# Antibody changes at the interface with a Catellatospora DUF2188 protein

The binder, an antibody Fv, covers a patch of strands and adjoining loops on a DUF2188 domain-containing protein from Catellatospora. This surface is largely polar, with a run of acidic side chains alongside several arginines and valines.

Target sequence: MQRTVYRVMPAGQKWELREGERVVASHDRKEDLVNQARQTARDSKPSQLVIHDGEGRVEDESTYQDDPFPPAG

Starting design: VH: QVQLQESGPGLVKPSETLSLTCTVSGGSISRNSRTWIRQPPGKGLEWIGYITKRGNPHYNPSLKSRVTISVDTSKSQFSLKLSSVTAADTAVYYCATDSGSTVTGGLVMKVWGHGTTVTVSS VL: DIQMTQSPSSVSASVGDRVTITCRASQGVGNVLAWYQQKPGKAPKLLIYAASKLASGVPSRFSGSGSGTDFTLTISSLQPEDFATYYCQQGFIDPYTFGQGTKVEIK

All structures and effects on binding described here are computed predictions, not experimental observations. Binder residues carry HC (heavy chain) or LC (light chain), unprefixed residues belong to the target, and numbering is sequential along each chain.

Initially, CDR-H2 meets the target's acidic D53, E59, D60 and E61, while CDR-L3 lies against R3, V5, R7, Q48 and E61. Each mutant is made from and compared with the template, the best design so far.

## 1. HC T102Y and LC Q27T

HC T102Y with LC Q27T is predicted to weaken binding. In the template, HC T102 in CDR-H3 has no stable target contact, and LC Q27 in CDR-L1 only grazes Q2. The mutant cannot be placed reliably, and these sparse contacts do not explain the loss. Neither change is kept.

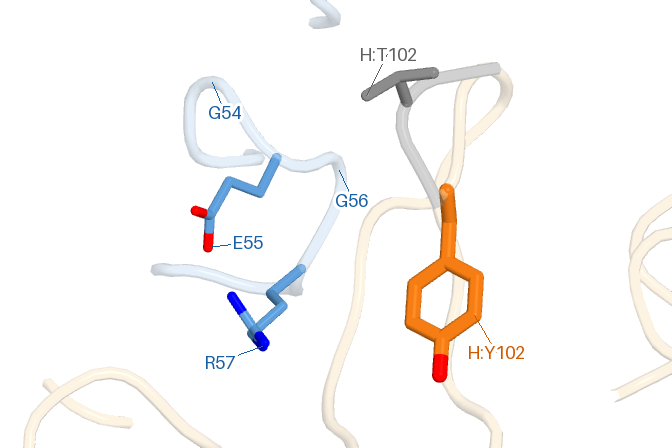
HC T102Y overlaid on the template's pose near target G54, E55, G56 and R57, with the old side chain gray, the new one orange and target residues blue. Only one of the repeated predictions is pictured each time, with dashes for its possible hydrogen bonds; some don't hold up in repeat predictions, and the text doesn't count them.

## 2. HC R31P and HC Y50F

The mutant carrying HC R31P and HC Y50F scores below the template and is dropped. Proline cannot form the salt bridge from HC R31 in CDR-H1 to E55, and phenylalanine lacks the hydroxyl with which HC Y50 in CDR-H2 hydrogen-bonds to E61. Either loss could matter, although the mutant's pose is uncertain.

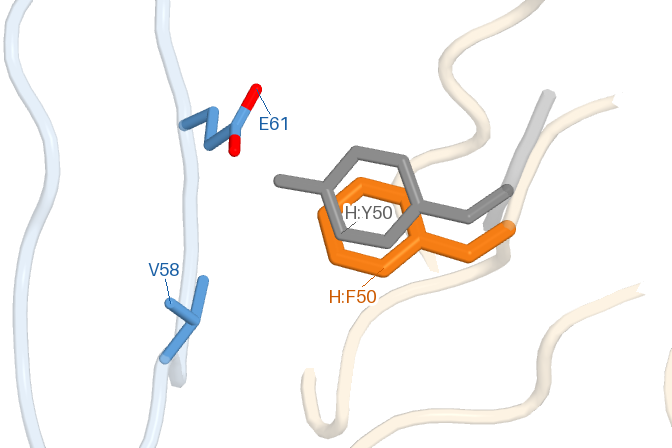
HC Y50F beside target V58 and E61.

## 3. HC T52V and HC D98E

Together, HC T52V and HC D98E are predicted to impair binding. HC T52 in CDR-H2 rests against D60 and hydrogen-bonds to it, whereas HC D98 in CDR-H3 hardly reaches R57. Valine offers the carboxylate no hydroxyl, a plausible cost, but no dependable pose is available to check this. The template stays.

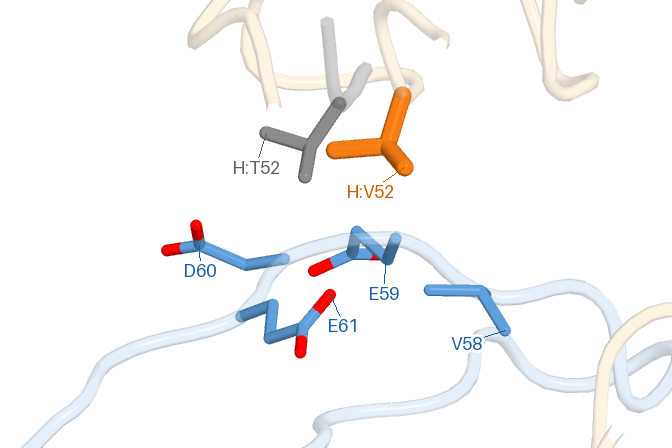
HC T52V with target V58, E59, D60 and E61.

## 4. LC G30E

LC G30E is predicted to strengthen binding greatly and gives the new template. The CDR-L1 glycine lightly touches E21, and the glutamate makes similarly faint contact with G20. Elsewhere, HC K53 gains a backbone-to-backbone hydrogen bond with E59. The Fv may sit better overall, but the local contacts do not account for so large a gain.

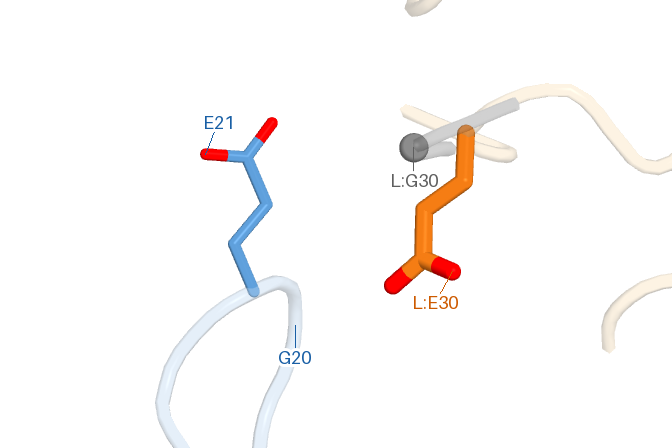
LC G30E near target G20 and E21.

## 5. HC R31S and LC F92Y

Combining HC R31S with LC F92Y is predicted to improve binding, and both changes are carried forward. HC R31 has no persistent contact in the template, so serine, which brushes R57, gives up little. In CDR-L3, LC Y92 preserves the phenylalanine's packing against V5 and R7 and its backbone hydrogen bond to R7.

HC S33 also gains a hydrogen bond to the V58 backbone, and LC E30 now lies against E21 despite their like charges. The benefit may be indirect and cannot be assigned to either change.

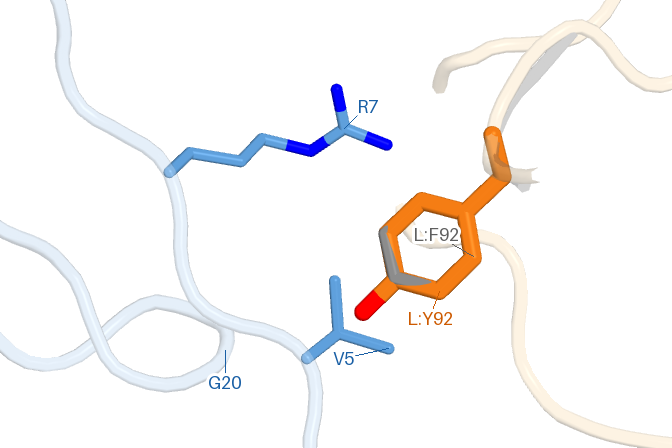
LC F92Y with target V5, R7 and G20.

## 6. LC I93V and LC D94A

With LC I93V and LC D94A, the mutant scores about level with the template, which is retained. Valine keeps the isoleucine's contacts with V5 and Q48. Alanine loses the aspartate's packing against E61 but also removes a like-charge pairing there, and its backbone bonds to Q48 and E61 instead of R3 and E61. LC D1 gains a salt bridge with R3, so losses and gains may cancel.

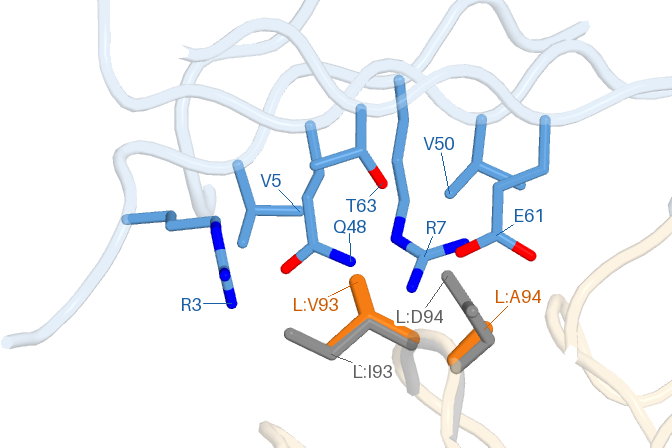
LC I93V and LC D94A among target R3, V5, R7, Q48, V50, E61 and T63.

## 7. HC H58N and LC Y92Q

HC H58N plus LC Y92Q scores far below the template and is discarded. HC H58 in CDR-H2 normally lies against E61 and hydrogen-bonds to its backbone, while LC Y92 covers V5 and R7. Replacing both rings with smaller amides probably sacrifices packing, though the mutant has no reliable pose and the two effects cannot be separated.

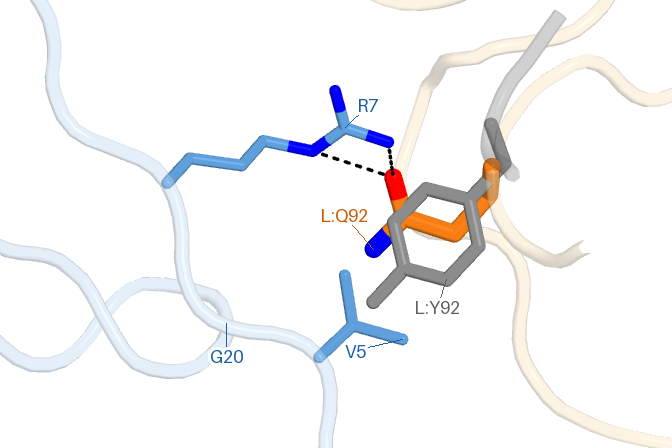
LC Y92Q near target V5, R7 and G20.

## 8. HC K53R and LC E30D

Pairing HC K53R with LC E30D is predicted to weaken binding, and neither is adopted. In CDR-H2, arginine keeps the lysine's salt bridge with D53 and backbone bond with E59. LC E30 in the current template forms a salt bridge with R18 and packs against G20 and E21; the shorter aspartate loses these contacts yet stays near the negative charge of E21. HC N32 gains a hydrogen bond to R57, while HC S33 loses its bond to V58. Either change could contribute.

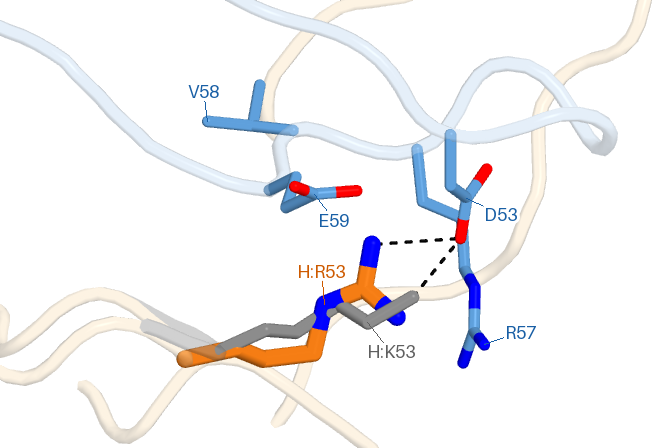
HC K53R with target D53, R57, V58 and E59.

## 9. HC T102V and LC Y92L

HC T102V with LC Y92L is predicted to impair binding severely, so the template stands. HC position 102 only skims the target with either side chain. LC L92 retains the backbone bond to R7 but no longer packs against V5 and R7, suggesting that a broad aromatic ring suits this spot. The hydrogen bonds from HC S33 to V58 and from the HC R54 backbone to E59 also disappear, as does the salt bridge from LC E30 to R18.

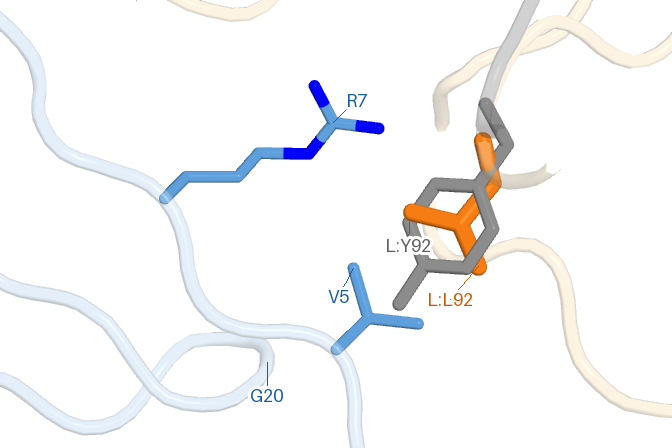
LC Y92L beside target V5, R7 and G20.

## 10. HC S33D and HC S101L

The HC S33D and HC S101L mutant scores far below the template and is set aside. HC S33 in CDR-H1 hydrogen-bonds to the V58 backbone, whereas HC S101 in CDR-H3 merely brushes E55 and R57. Aspartate may disrupt that bond and bring negative charge toward an acidic strand, but the pose is unresolved and leucine may share responsibility.

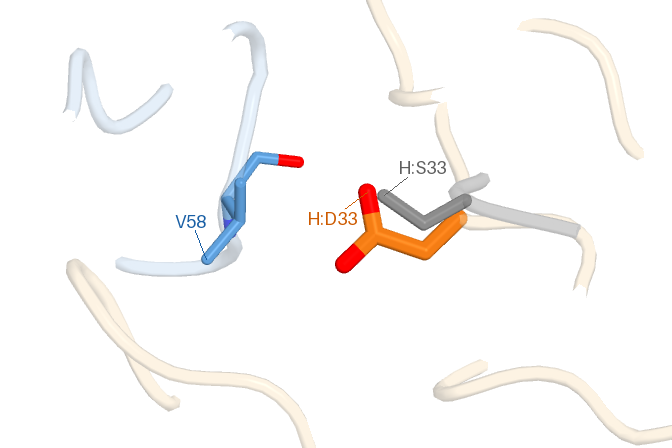
HC S33D overlaid on the template's pose beside target V58.

## 11. HC D98V and LC E30D

HC D98V and LC E30D together are predicted to weaken binding sharply and are not kept. Valine still packs against R57 but removes a negative charge beside that arginine. LC D30 loses the R18 salt bridge and the packing on E21, leaving only a light touch on G20. Both changes may erode charge complementarity, with aspartate apparently too short to reach R18.

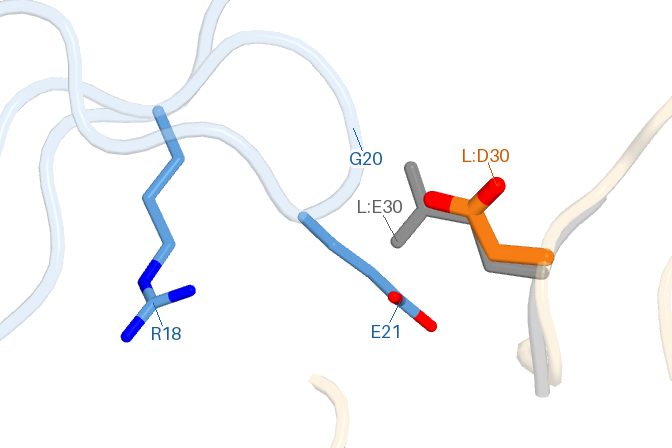
LC E30D with target R18, G20 and E21.

## 12. HC K53R

On its own, HC K53R scores below the template, so lysine stays. Arginine maintains the contacts with D53 and E59, remains near the like-charged R57 and adds packing against D53. However, neighbouring HC R54 loses its backbone-to-backbone bond with E59. The bulkier side chain may disturb how CDR-H2 aligns with the target strand.

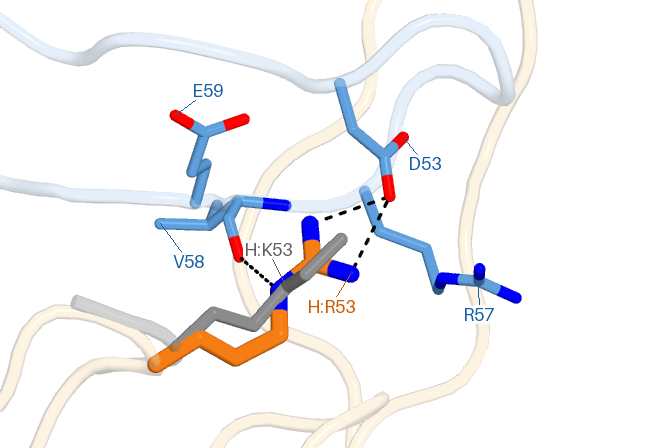
HC K53R near target D53, R57, V58 and E59.

## 13. HC K53R and HC T104G

HC K53R accompanied by HC T104G is predicted to impair binding, leaving the template unchanged. Arginine now forms salt bridges with both D53 and E59, while glycine reduces an already faint CDR-H3 contact to G56 alone. HC S31 and HC N32 gain hydrogen bonds to R57. Against this, V58 loses its bond with HC S33 and its packing with HC Y50, and HC R54 again loses its backbone bond with E59. The added contacts seem not to compensate for a poorer fit along this segment.

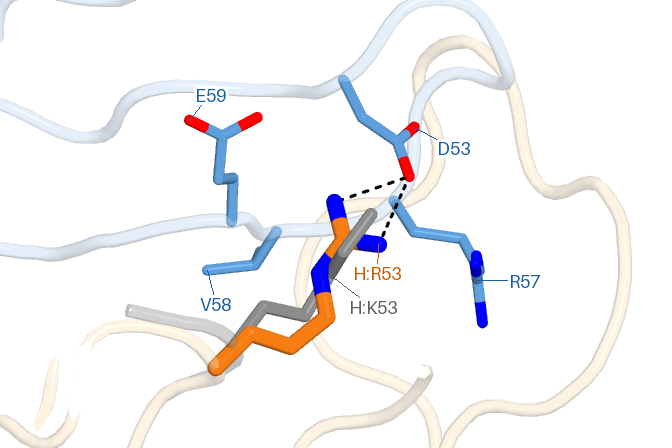
HC K53R beside target D53, R57, V58 and E59.

## 14. HC S101R

HC S101R leaves predicted binding essentially unchanged and is not carried forward. Serine grazes E55 and R57, and arginine grazes only E55, without forming a salt bridge. This peripheral position appears to tolerate the larger, charged side chain without profiting from it.

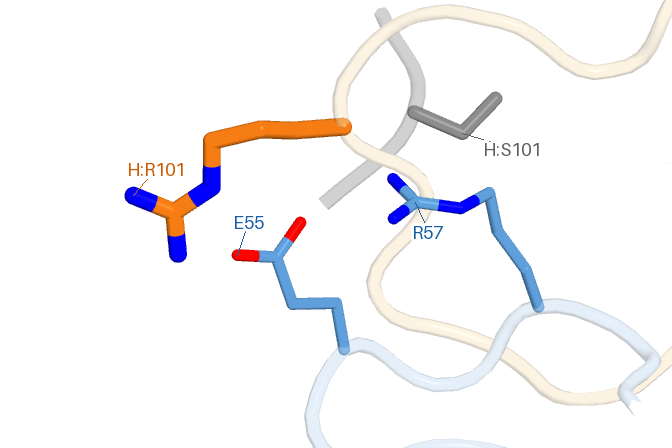
HC S101R near target E55 and R57.

## 15. HC Y50F and LC G91S

The combination of HC Y50F and LC G91S scores far below the template and is dropped. Phenylalanine loses the tyrosine's hydrogen bond to E61 and most of its contact with V58. LC position 91 in CDR-L3 scarcely meets R7 before or after, while LC E30 loses its contacts with R18 and E21. Both mutants containing HC Y50F fare worse, which points to the hydroxyl, although neither isolates it.

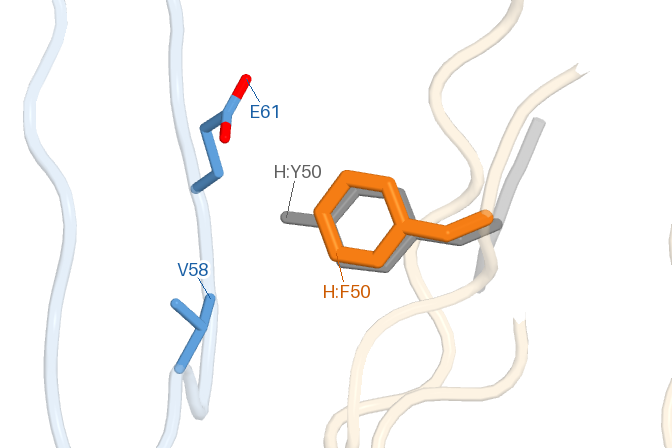
HC Y50F with target V58 and E61.

## 16. HC V103G and LC V32F

HC V103G with LC V32F is predicted to strengthen binding, and both changes are kept. In CDR-H3, HC V103 only brushes E55 and G56, whereas glycine forms a backbone-to-backbone hydrogen bond with R57, perhaps because its flexibility allows a closer approach. In CDR-L1, LC V32 has no lasting contact, but phenylalanine packs against R7, as aromatic rings often do with arginine. LC Y96 also gains packing against E61. Each change adds a contact, and their separate contributions are unknown.

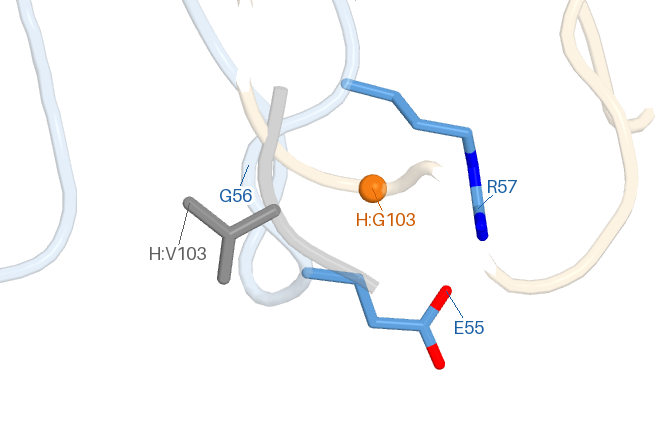
HC V103G beside target E55, G56 and R57.

## The final design

Mutant 16 is the best design overall and scores far above the start. It carries HC R31S, HC V103G, LC G30E, LC V32F and LC F92Y.

Final sequence: VH: QVQLQESGPGLVKPSETLSLTCTVSGGSISSNSRTWIRQPPGKGLEWIGYITKRGNPHYNPSLKSRVTISVDTSKSQFSLKLSSVTAADTAVYYCATDSGSTGTGGLVMKVWGHGTTVTVSS VL: DIQMTQSPSSVSASVGDRVTITCRASQGVENFLAWYQQKPGKAPKLLIYAASKLASGVPSRFSGSGSGTDFTLTISSLQPEDFATYYCQQGYIDPYTFGQGTKVEIK

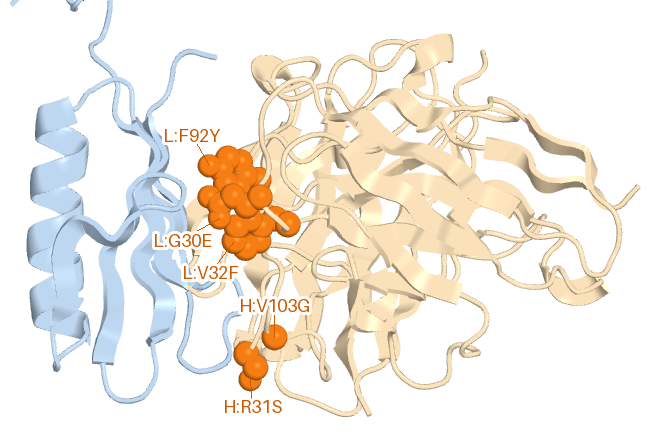
The whole final complex, with the target pale blue, the binder pale orange and side chains that differ from the start as orange spheres.

## What the target wants from a binder

The predictions favor a close, hydrogen-bonded fit along target R57 to E61. Hydroxyl-bearing HC S33, HC Y50 and HC T52 meet V58, E61 and D60 respectively, supported by HC N56, HC H58 and LC Y96. Positive HC K53 and HC R54 pair with D53 and E59, and the glycines HC G100 and HC G103 bond to R57 through their backbones.

On the light chain, the predictions favor glutamate at LC 30, within reach of R18, and aromatic rings at LC 32 and LC 92 against R7. Of the retained changes, only LC G30E is tested alone. LC 93, LC 94 and HC 101 show some room for variation.

Arginine at HC 53 is best avoided, since it scores below lysine despite its extra contacts. Paired changes also argue, less directly, against removing the hydroxyls at HC 33, HC 50 and HC 52, replacing the rings at HC 58 and LC 92, shortening LC E30 or removing the charge at HC 98. Overall, the predictions favor added contacts that leave the existing hydrogen bonds to the target's backbone intact.